# Nanobody mutations against a Niabella excisionase

The target was an excisionase from Niabella, possibly a single domain of the full protein.

Target sequence: MNPAKPYTLVMIPAEEWQALKDQLQQIREELRHQREQYKEPGITADYILASVFMKAVDIKKSKLYELIAENKIKTVKKSRHLYVLATEVKRYFTDPDIR

The site considered here combined strand residues (Tyr47, Ile48, Leu49, Lys78, His81, Tyr83), helical residues (Val52, Lys55, Ala56, Val57, Val89, Lys90, Phe93) and loop residues (Thr44, Ala45, Asp46, Asp58, Ser79).

The binder was a 126-residue nanobody, initially without a reliable pose on the target.

Starting sequence: QVQLQESGGGLVQAGGSLRLSCAASGNTSSIFKMGWYRQAPGKERELVASILLETATRYADSVKGRFTISRDNAKNTVYLQMNSLKPEDTAVYYCAALRLVPSPYGPSVLSASEYWGQGTQVTVSS

Folding the sequences together gives this model.
Amino acid sequence: MNPAKPYTLVMIPAEEWQALKDQLQQIREELRHQREQYKEPGITADYILASVFMKAVDIKKSKLYELIAENKIKTVKKSRHLYVLATEVKRYFTDPDIR
Amino acid sequence: QVQLQESGGGLVQAGGSLRLSCAASGNTSSIFKMGWYRQAPGKERELVASILLETATRYADSVKGRFTISRDNAKNTVYLQMNSLKPEDTAVYYCAALRLVPSPYGPSVLSASEYWGQGTQVTVSS
Repeated sequence: MNPAKPYTLVMIPAEEWQALKDQLQQIREELRHQREQYKEPGITADYILASVFMKAVDIKKSKLYELIAENKIKTVKKSRHLYVLATEVKRYFTDPDIR
Repeated sequence: QVQLQESGGGLVQAGGSLRLSCAASGNTSSIFKMGWYRQAPGKERELVASILLETATRYADSVKGRFTISRDNAKNTVYLQMNSLKPEDTAVYYCAALRLVPSPYGPSVLSASEYWGQGTQVTVSS
């Protein structure tokens, strides 16, 4: 029993990728239910806060801004907040040029 | 509300092995990342290993090839198998979990809550 060793590039097999997508969809549905308790319409969560992205991929702010400055991740700045397209978490793991 | 409980720490001779466990309880349905961090006296807390969902793993360079993170989703438990331990691995090891939550900034944005265990001491003697 030999789990995958850590690399600067992490490869995700197709079936494990599908499990990640399914779990993200389950989380989206749970959040939709919670928002209905607060009388909000259903949601499709296309973005995560930049702080969530940093925690998800274990980087600090300086690396985040490096990635943004090099146009290596897709972000949206709105009002006072920076958002990262949620699919960028997957791309960070699968695209060797992003790191 | 998520509670994390670490176990498995202790004193071990250099070259030995330990296995840490972290059991998550409470509102665990939207936890998407769990990980191990460590803090030695006088140093900042650093990532040791993390697992995104049950598939994507990351390791600190100093532990690659020696430590292995794994997750049992049925038990909401993450494990850290530590082999070939060195005195520099001596630290308090903390389990952490990242749970996705609704954002106050609109329906298309997720936020997260971060949860930490109390820590378990690992001491590696020469």

Nothing was synthesized or tested; all structures and outcomes were computed. Each trial mutated the working design, the best binder up to that point. Numbering is sequential along each chain, not an antibody scheme.

## Ser30Thr/Leu98Ser/Ser108Gly

Ser30 in CDR1 and Leu98 and Ser108 in CDR3 had no established partners. The variant showed a predicted loss in affinity. Its placement remained uncertain, so contacts offered no explanation.

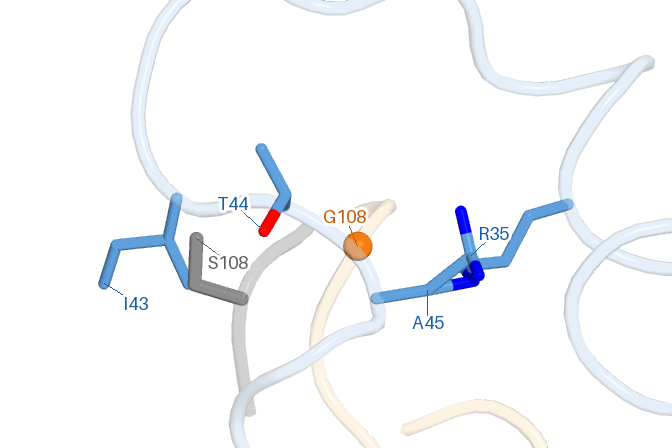
Ser108Gly with target Arg35, Ile43, Thr44 and Ala45, the old binder overlaid on the new pose (old side chain gray, new orange, target blue). Dashes in these pictures mark polar contacts in a single prediction; the text goes by what most predictions agree on, which may be fewer bonds.

## Leu98Ile

This mutation moved the branch of Leu98, whose contacts were unknown, closer to the backbone. The modelled interaction lost strength, and no dependable pose emerged to show why.

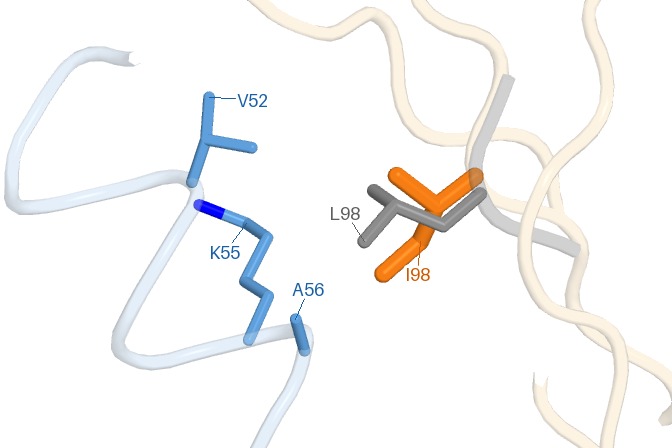
Leu98Ile with target Val52, Lys55 and Ala56.

## Val101Phe

An aromatic ring replaced CDR3 Val101, which had no assigned partner. Predicted binding was about the same. The binder remained unplaced, and the mutation was not kept.

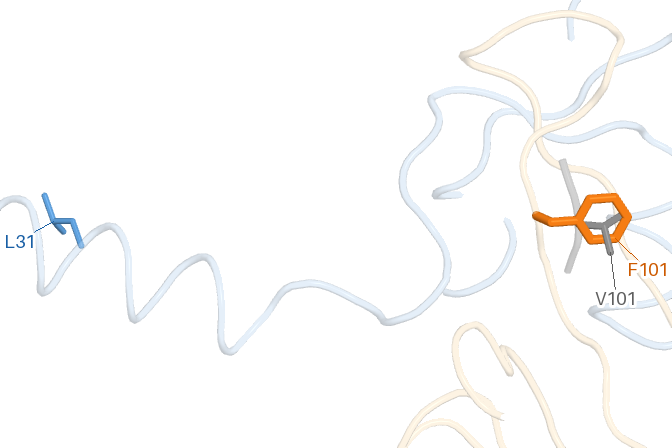
Val101Phe with target Leu31.

## Ser108Tyr

Ser108, still without known contacts, became a much larger tyrosine. This was predicted to disfavor binding, with no reliable structure to interpret.

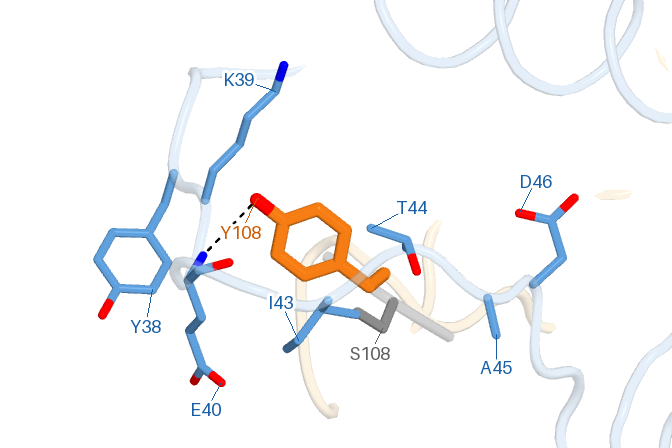
Ser108Tyr with target Tyr38, Ile43 and Asp46.

## Pro107Ala/Ser108Thr

These CDR3 neighbors, neither with a defined partner, lost a proline ring and gained a methyl group. Computed affinity fell. The loop may have loosened, but the pose was too uncertain to tell.

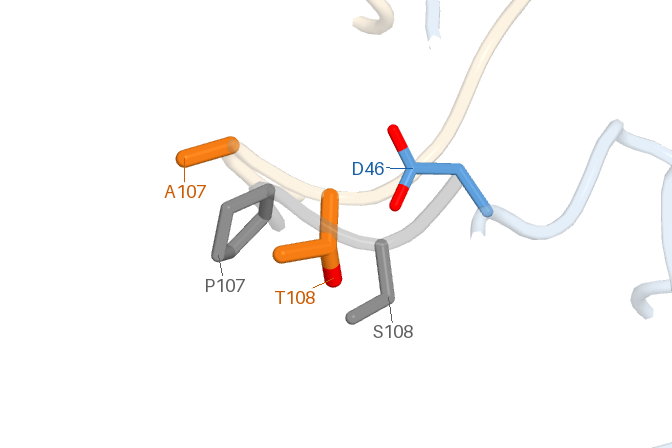
Pro107Ala/Ser108Thr with target Asp46, the old binder overlaid on the new pose.

## Ile31Leu/Arg99Glu/Gly106Pro

An isomer swap in CDR1 accompanied a charge reversal and a backbone restriction in CDR3, all at positions with unknown contacts. The predicted interaction weakened, again without an interpretable interface.

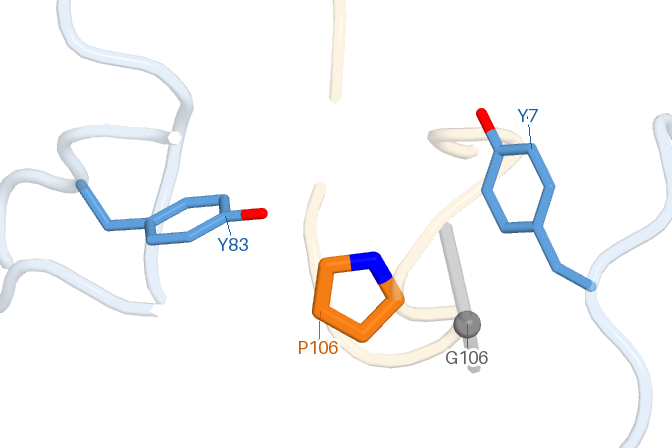
Gly106Pro with target Tyr7 and Tyr83, the old binder overlaid on the new pose.

## Tyr59Phe/Ser103Ala

CDR2 Tyr59 and CDR3 Ser103, neither yet placed against the target, each lost a hydroxyl. The computed result was a loss in binding, with no trustworthy contacts to account for it.

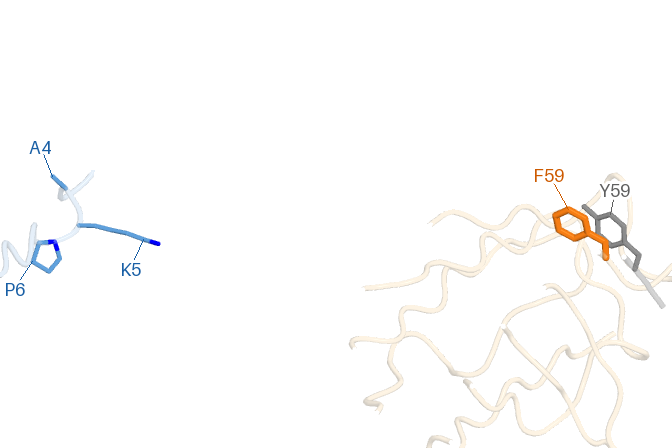
Tyr59Phe with target Ala4, Lys5 and Pro6.

## Arg99Tyr/Ala112Phe

Aromatics replaced two CDR3 residues without established partners. The pair disfavored modelled binding, and the added rings did not settle the pose.

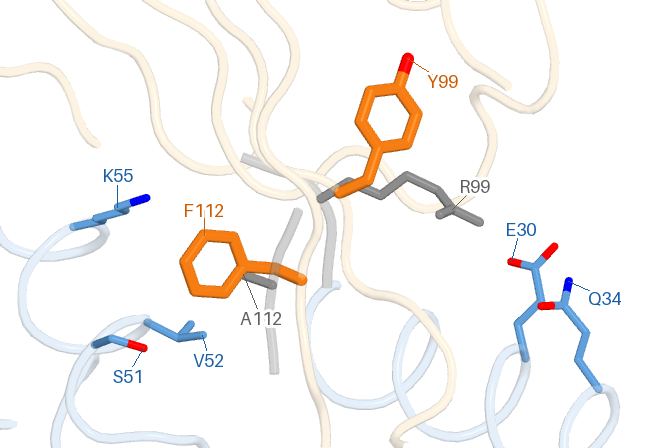
Arg99Tyr/Ala112Phe with target Glu30, Gln34, Val52 and Lys55.

## Pro102Val

Valine freed the CDR3 backbone at Pro102, whose contacts were undefined. The variant lost predicted affinity, for reasons its uncertain placement could not reveal.

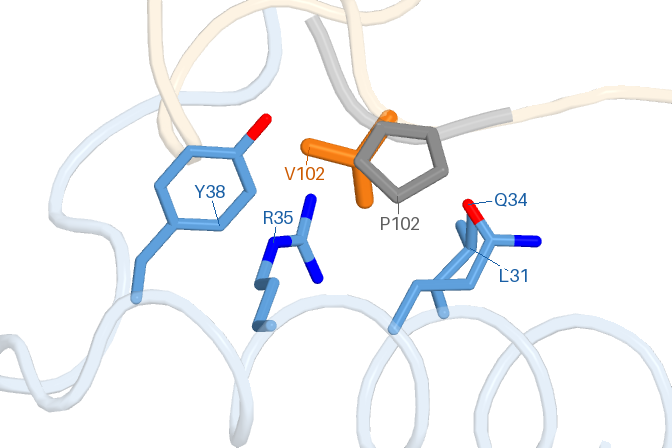
Pro102Val with target Leu31, Gln34, Arg35 and Tyr38.

## Tyr59Trp/Pro102Ile/Val109Ile

Three residues with no known partners, one in CDR2 and two in CDR3, became larger. The modelled interaction roughly kept its strength. No convincing pose appeared, and the starting sequence remained the working design.

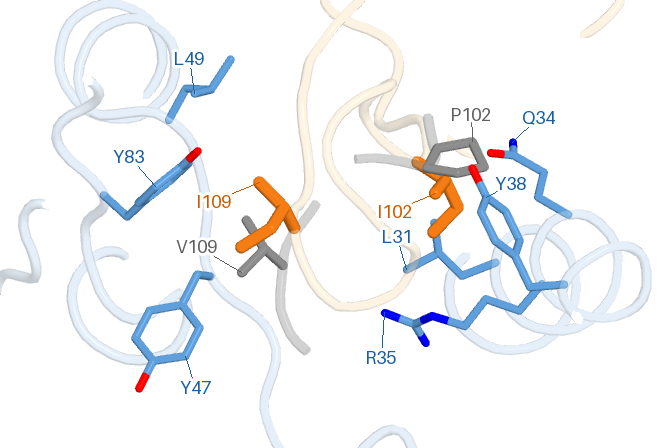
Pro102Ile/Val109Ile with target Leu31, Tyr38, Tyr47 and Tyr83.

## Val109Leu/Leu110Tyr

Two adjacent CDR3 residues, both without defined contacts, became a longer aliphatic and an aromatic. The prediction was a large gain in binding, and this became the working design.

A credible pose now appeared. Leu109 packed against target Tyr47, Lys78 and Tyr83. Tyr110 lay against target Asp46 and Ile48, and its backbone hydrogen-bonded to those of target Tyr47 and Leu49. CDR3 seemed to pair with the target's strand, with the side chains probably holding it in register. Neither mutation was tested alone.

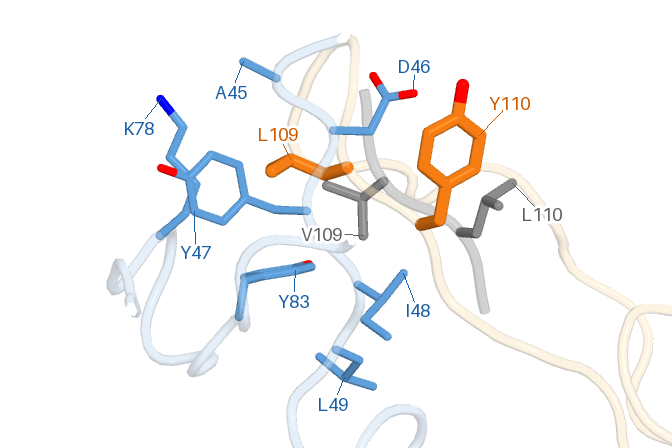
Val109Leu/Leu110Tyr with target Asp46, Tyr47, Ile48, Leu49, Lys78 and Tyr83.

## Lys33Leu/Ser108Met/Ala112Leu

CDR1 Lys33 had formed a salt bridge with target Asp58, hydrogen-bonded to the backbone of target Lys55 and Ala56, and packed against the latter. Ser108 had hydrogen-bonded to target Asp46 and, backbone to backbone, to Tyr47. Ala112 had rested on target Val52.

The mutations were predicted to disfavor binding strongly. The pose became unreliable again, plausibly because hydrophobic side chains could not replace the polar bonds, although crowding at 112 was also possible.

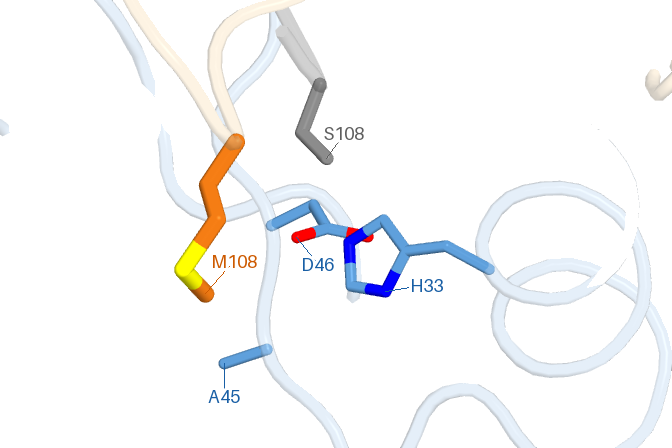
Ser108Met with target His33, Ala45 and Asp46.

## Arg58Leu/Ser103Ile/Tyr110Leu

CDR2 Arg58 had hydrogen-bonded to the backbone of target Val57, Ser103 had bonded to and packed against target Tyr83, and Tyr110 had lain along the target's strand. The variant showed a large loss in predicted affinity. No dependable pose survived. Losing the serine hydroxyl or the tyrosine ring may have mattered, but the three effects were inseparable.

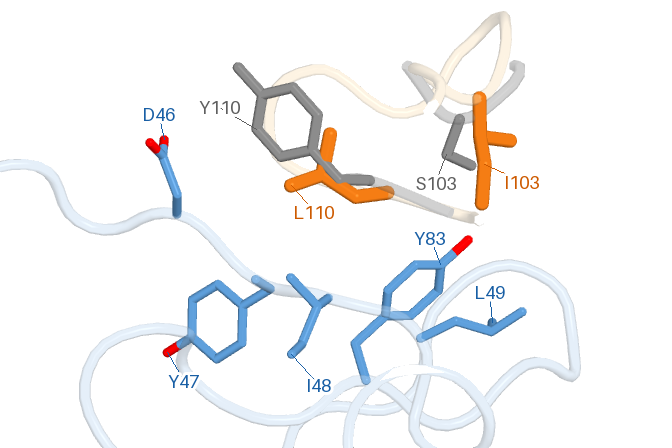
Ser103Ile/Tyr110Leu with target Asp46, Ile48 and Tyr83, the variant overlaid on the earlier pose.

## Arg58Asn

Arg58, with its bond to the backbone of target Val57, alone became a shorter, neutral residue. The modelled interaction gained strength, and the mutation was carried forward.

Asn58 packed against target Phe93 as the pose shifted. Framework Tyr37 gained a hydrogen bond to target Asp58, while binder Ser111 and Glu114 met target Leu49 and Lys55, respectively. The shorter side chain may have allowed a better overall seating.

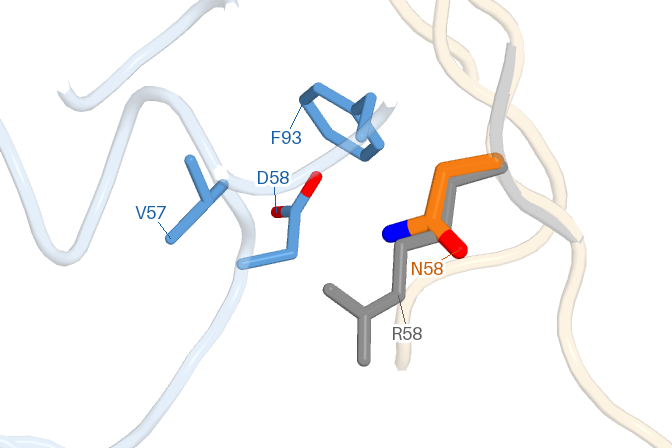
Arg58Asn with target Val57, Asp58 and Phe93, the old binder overlaid on the new pose.

## Leu53Arg/Leu100Gly/Leu109Val

CDR2 Leu53 had grazed target Glu16 and Leu20, CDR3 Leu100 had packed against target Leu24, and Leu109 had contacted target Tyr47, Lys78 and Tyr83. The computed outcome was a large loss in binding.

Arg53 and Gly100 found no stable partners, and Val109 reached only Tyr83. The binder shifted, gaining a salt bridge from its Glu44 to target Lys60 but losing contacts that included Ser103's bond to target Tyr83. Reduced hydrophobic packing was a likely cause.

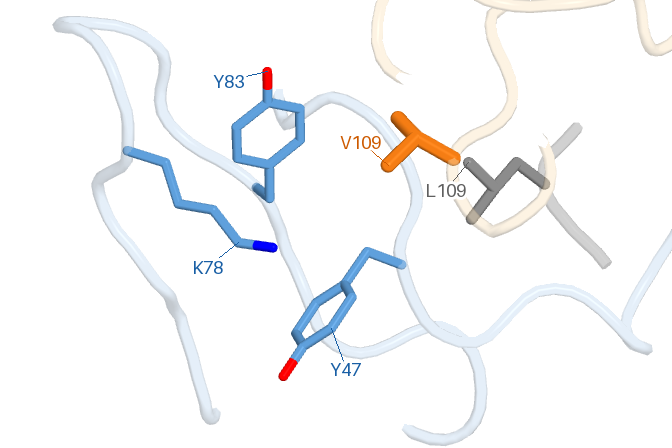
Leu109Val with target Tyr47, Lys78 and Tyr83.

## Gly106Asn/Ser108Arg

Gly106 had brushed target Arg35. Ser108 had by then been bonding to target Arg28 as well as the Tyr47 backbone. The pair disfavored predicted binding.

Asn106 made no lasting contact. Arg108 kept the backbone pairing and added a salt bridge with target Asp46, but the pose moved, breaking contacts from binder Ala56, Ser103 and Tyr105 to target Phe93, Tyr83 and Ser79, respectively. Those losses may have outweighed the bridge.

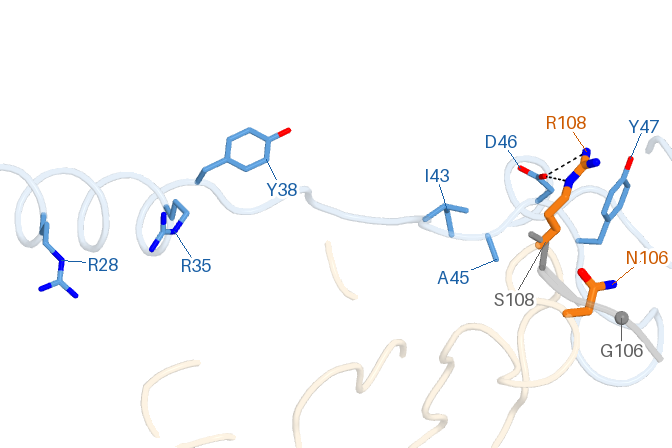
Gly106Asn/Ser108Arg with target Arg28, Arg35, Asp46 and Tyr47.

## Glu54Asp/Ser111Asp/Ala112Gly

CDR2 Glu54 had lightly touched target Glu16, while Ser111 and Ala112 had packed against target Leu49 and Val52. The variant gained predicted affinity and became the working design.

Asp111 hydrogen-bonded to target Tyr83, Asp54 just reached target Lys90, and Gly112 only skimmed Val52. In the shifted pose, binder Phe32 packed against target Val89, and binder Leu98 against target Val52 and Ala56. The new bond and added packing could explain the gain, though no mutation was isolated.

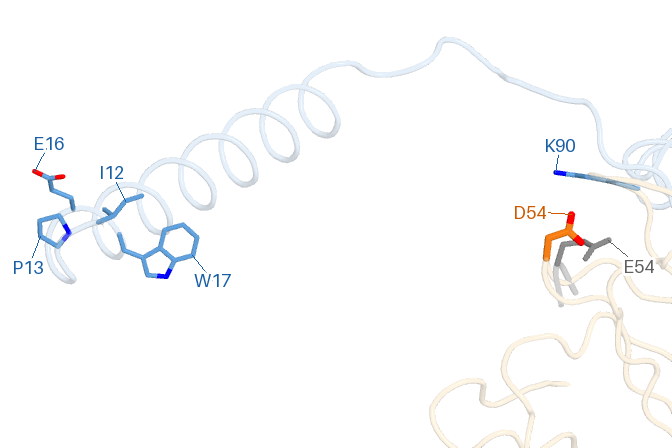
Glu54Asp with target Glu16, Trp17 and Lys90.

## Arg99Glu/Pro104Gly/Ser108Arg

CDR3 Arg99 and Pro104 had lacked stable partners, and Ser108 had made only its backbone bond to target Tyr47. The modelled interaction stayed about as strong, and the mutations were not kept.

Glu99 and Gly104 remained unengaged. Arg108 retained the backbone bond, packed along target Ile43 to Asp46, hydrogen-bonded to the Thr44 and Ala45 backbone, and formed a salt bridge with Asp46. These extra contacts brought no net predicted benefit.

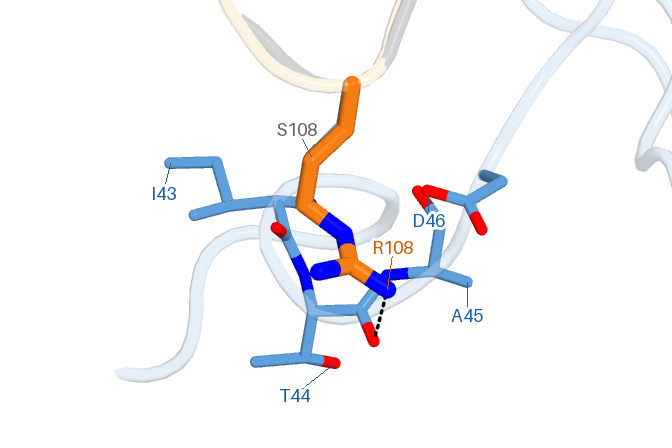
Ser108Arg with target Ile43, Thr44, Ala45 and Asp46.

## Ser108Arg

Ser108, backbone-paired with target Tyr47, became arginine without accompanying mutations. The prediction was a large loss in binding.

The binder adopted a different pose, with Arg108 unpaired and only grazing target Leu49 and Val52. Arginine's fit evidently depended on the surrounding loop, although the contacts did not explain why.

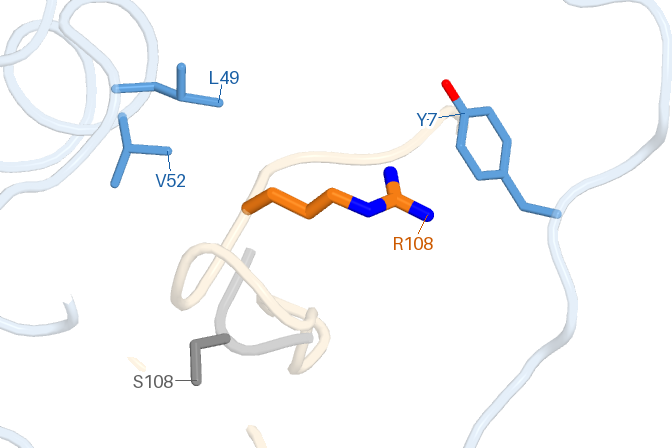
Ser108Arg with target Tyr7, Leu49 and Val52, the old binder overlaid on the new pose.

## The resulting design

The best design carried Glu54Asp/Arg58Asn/Val109Leu/Leu110Tyr/Ser111Asp/Ala112Gly. It had a confidently modelled interface and far better predicted binding than the start.

Final sequence: QVQLQESGGGLVQAGGSLRLSCAASGNTSSIFKMGWYRQAPGKERELVASILLDTATNYADSVKGRFTISRDNAKNTVYLQMNSLKPEDTAVYYCAALRLVPSPYGPSLYDGSEYWGQGTQVTVSS

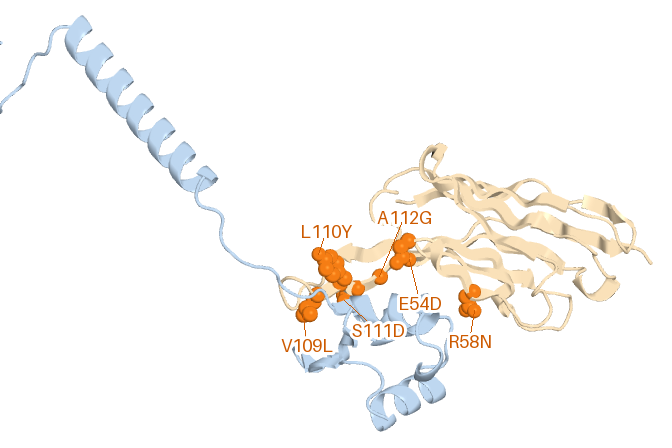
The final complex, with the target pale blue, the binder pale orange and side chains differing from the start as orange spheres.

## What this target wants

The predictions favored a CDR3 paired with the target's strand at Tyr47 and Leu49 through the backbone of binder positions 108 and 110. The preferred side chains, introduced together, were leucine at 109, against target Tyr47, Lys78 and Tyr83, and tyrosine at 110, against target Asp46. Small hydrogen-bonding residues, Ser103 and Asp111, engaged target Tyr83, while binder Tyr105 met target Ser79 and His81.

On the helices, the models favored nonpolar packing from binder Phe32, Leu52, Ala56 and Leu98 across target Val52, Ala56, Val89 and Phe93, with asparagine rather than arginine at binder 58. Complementary charges flanked this patch: binder Lys33 paired with target Asp58, and binder Glu114 with target Lys55. Most of these unchanged residues were never mutated individually.

The predictions argued against replacing Ser108, since no variant doing so improved on its parent, even with a new salt bridge. They also disfavored combinations that made the polar residues at 33 or 103 hydrophobic, or that shrank the side chains at 100, 109 or 110.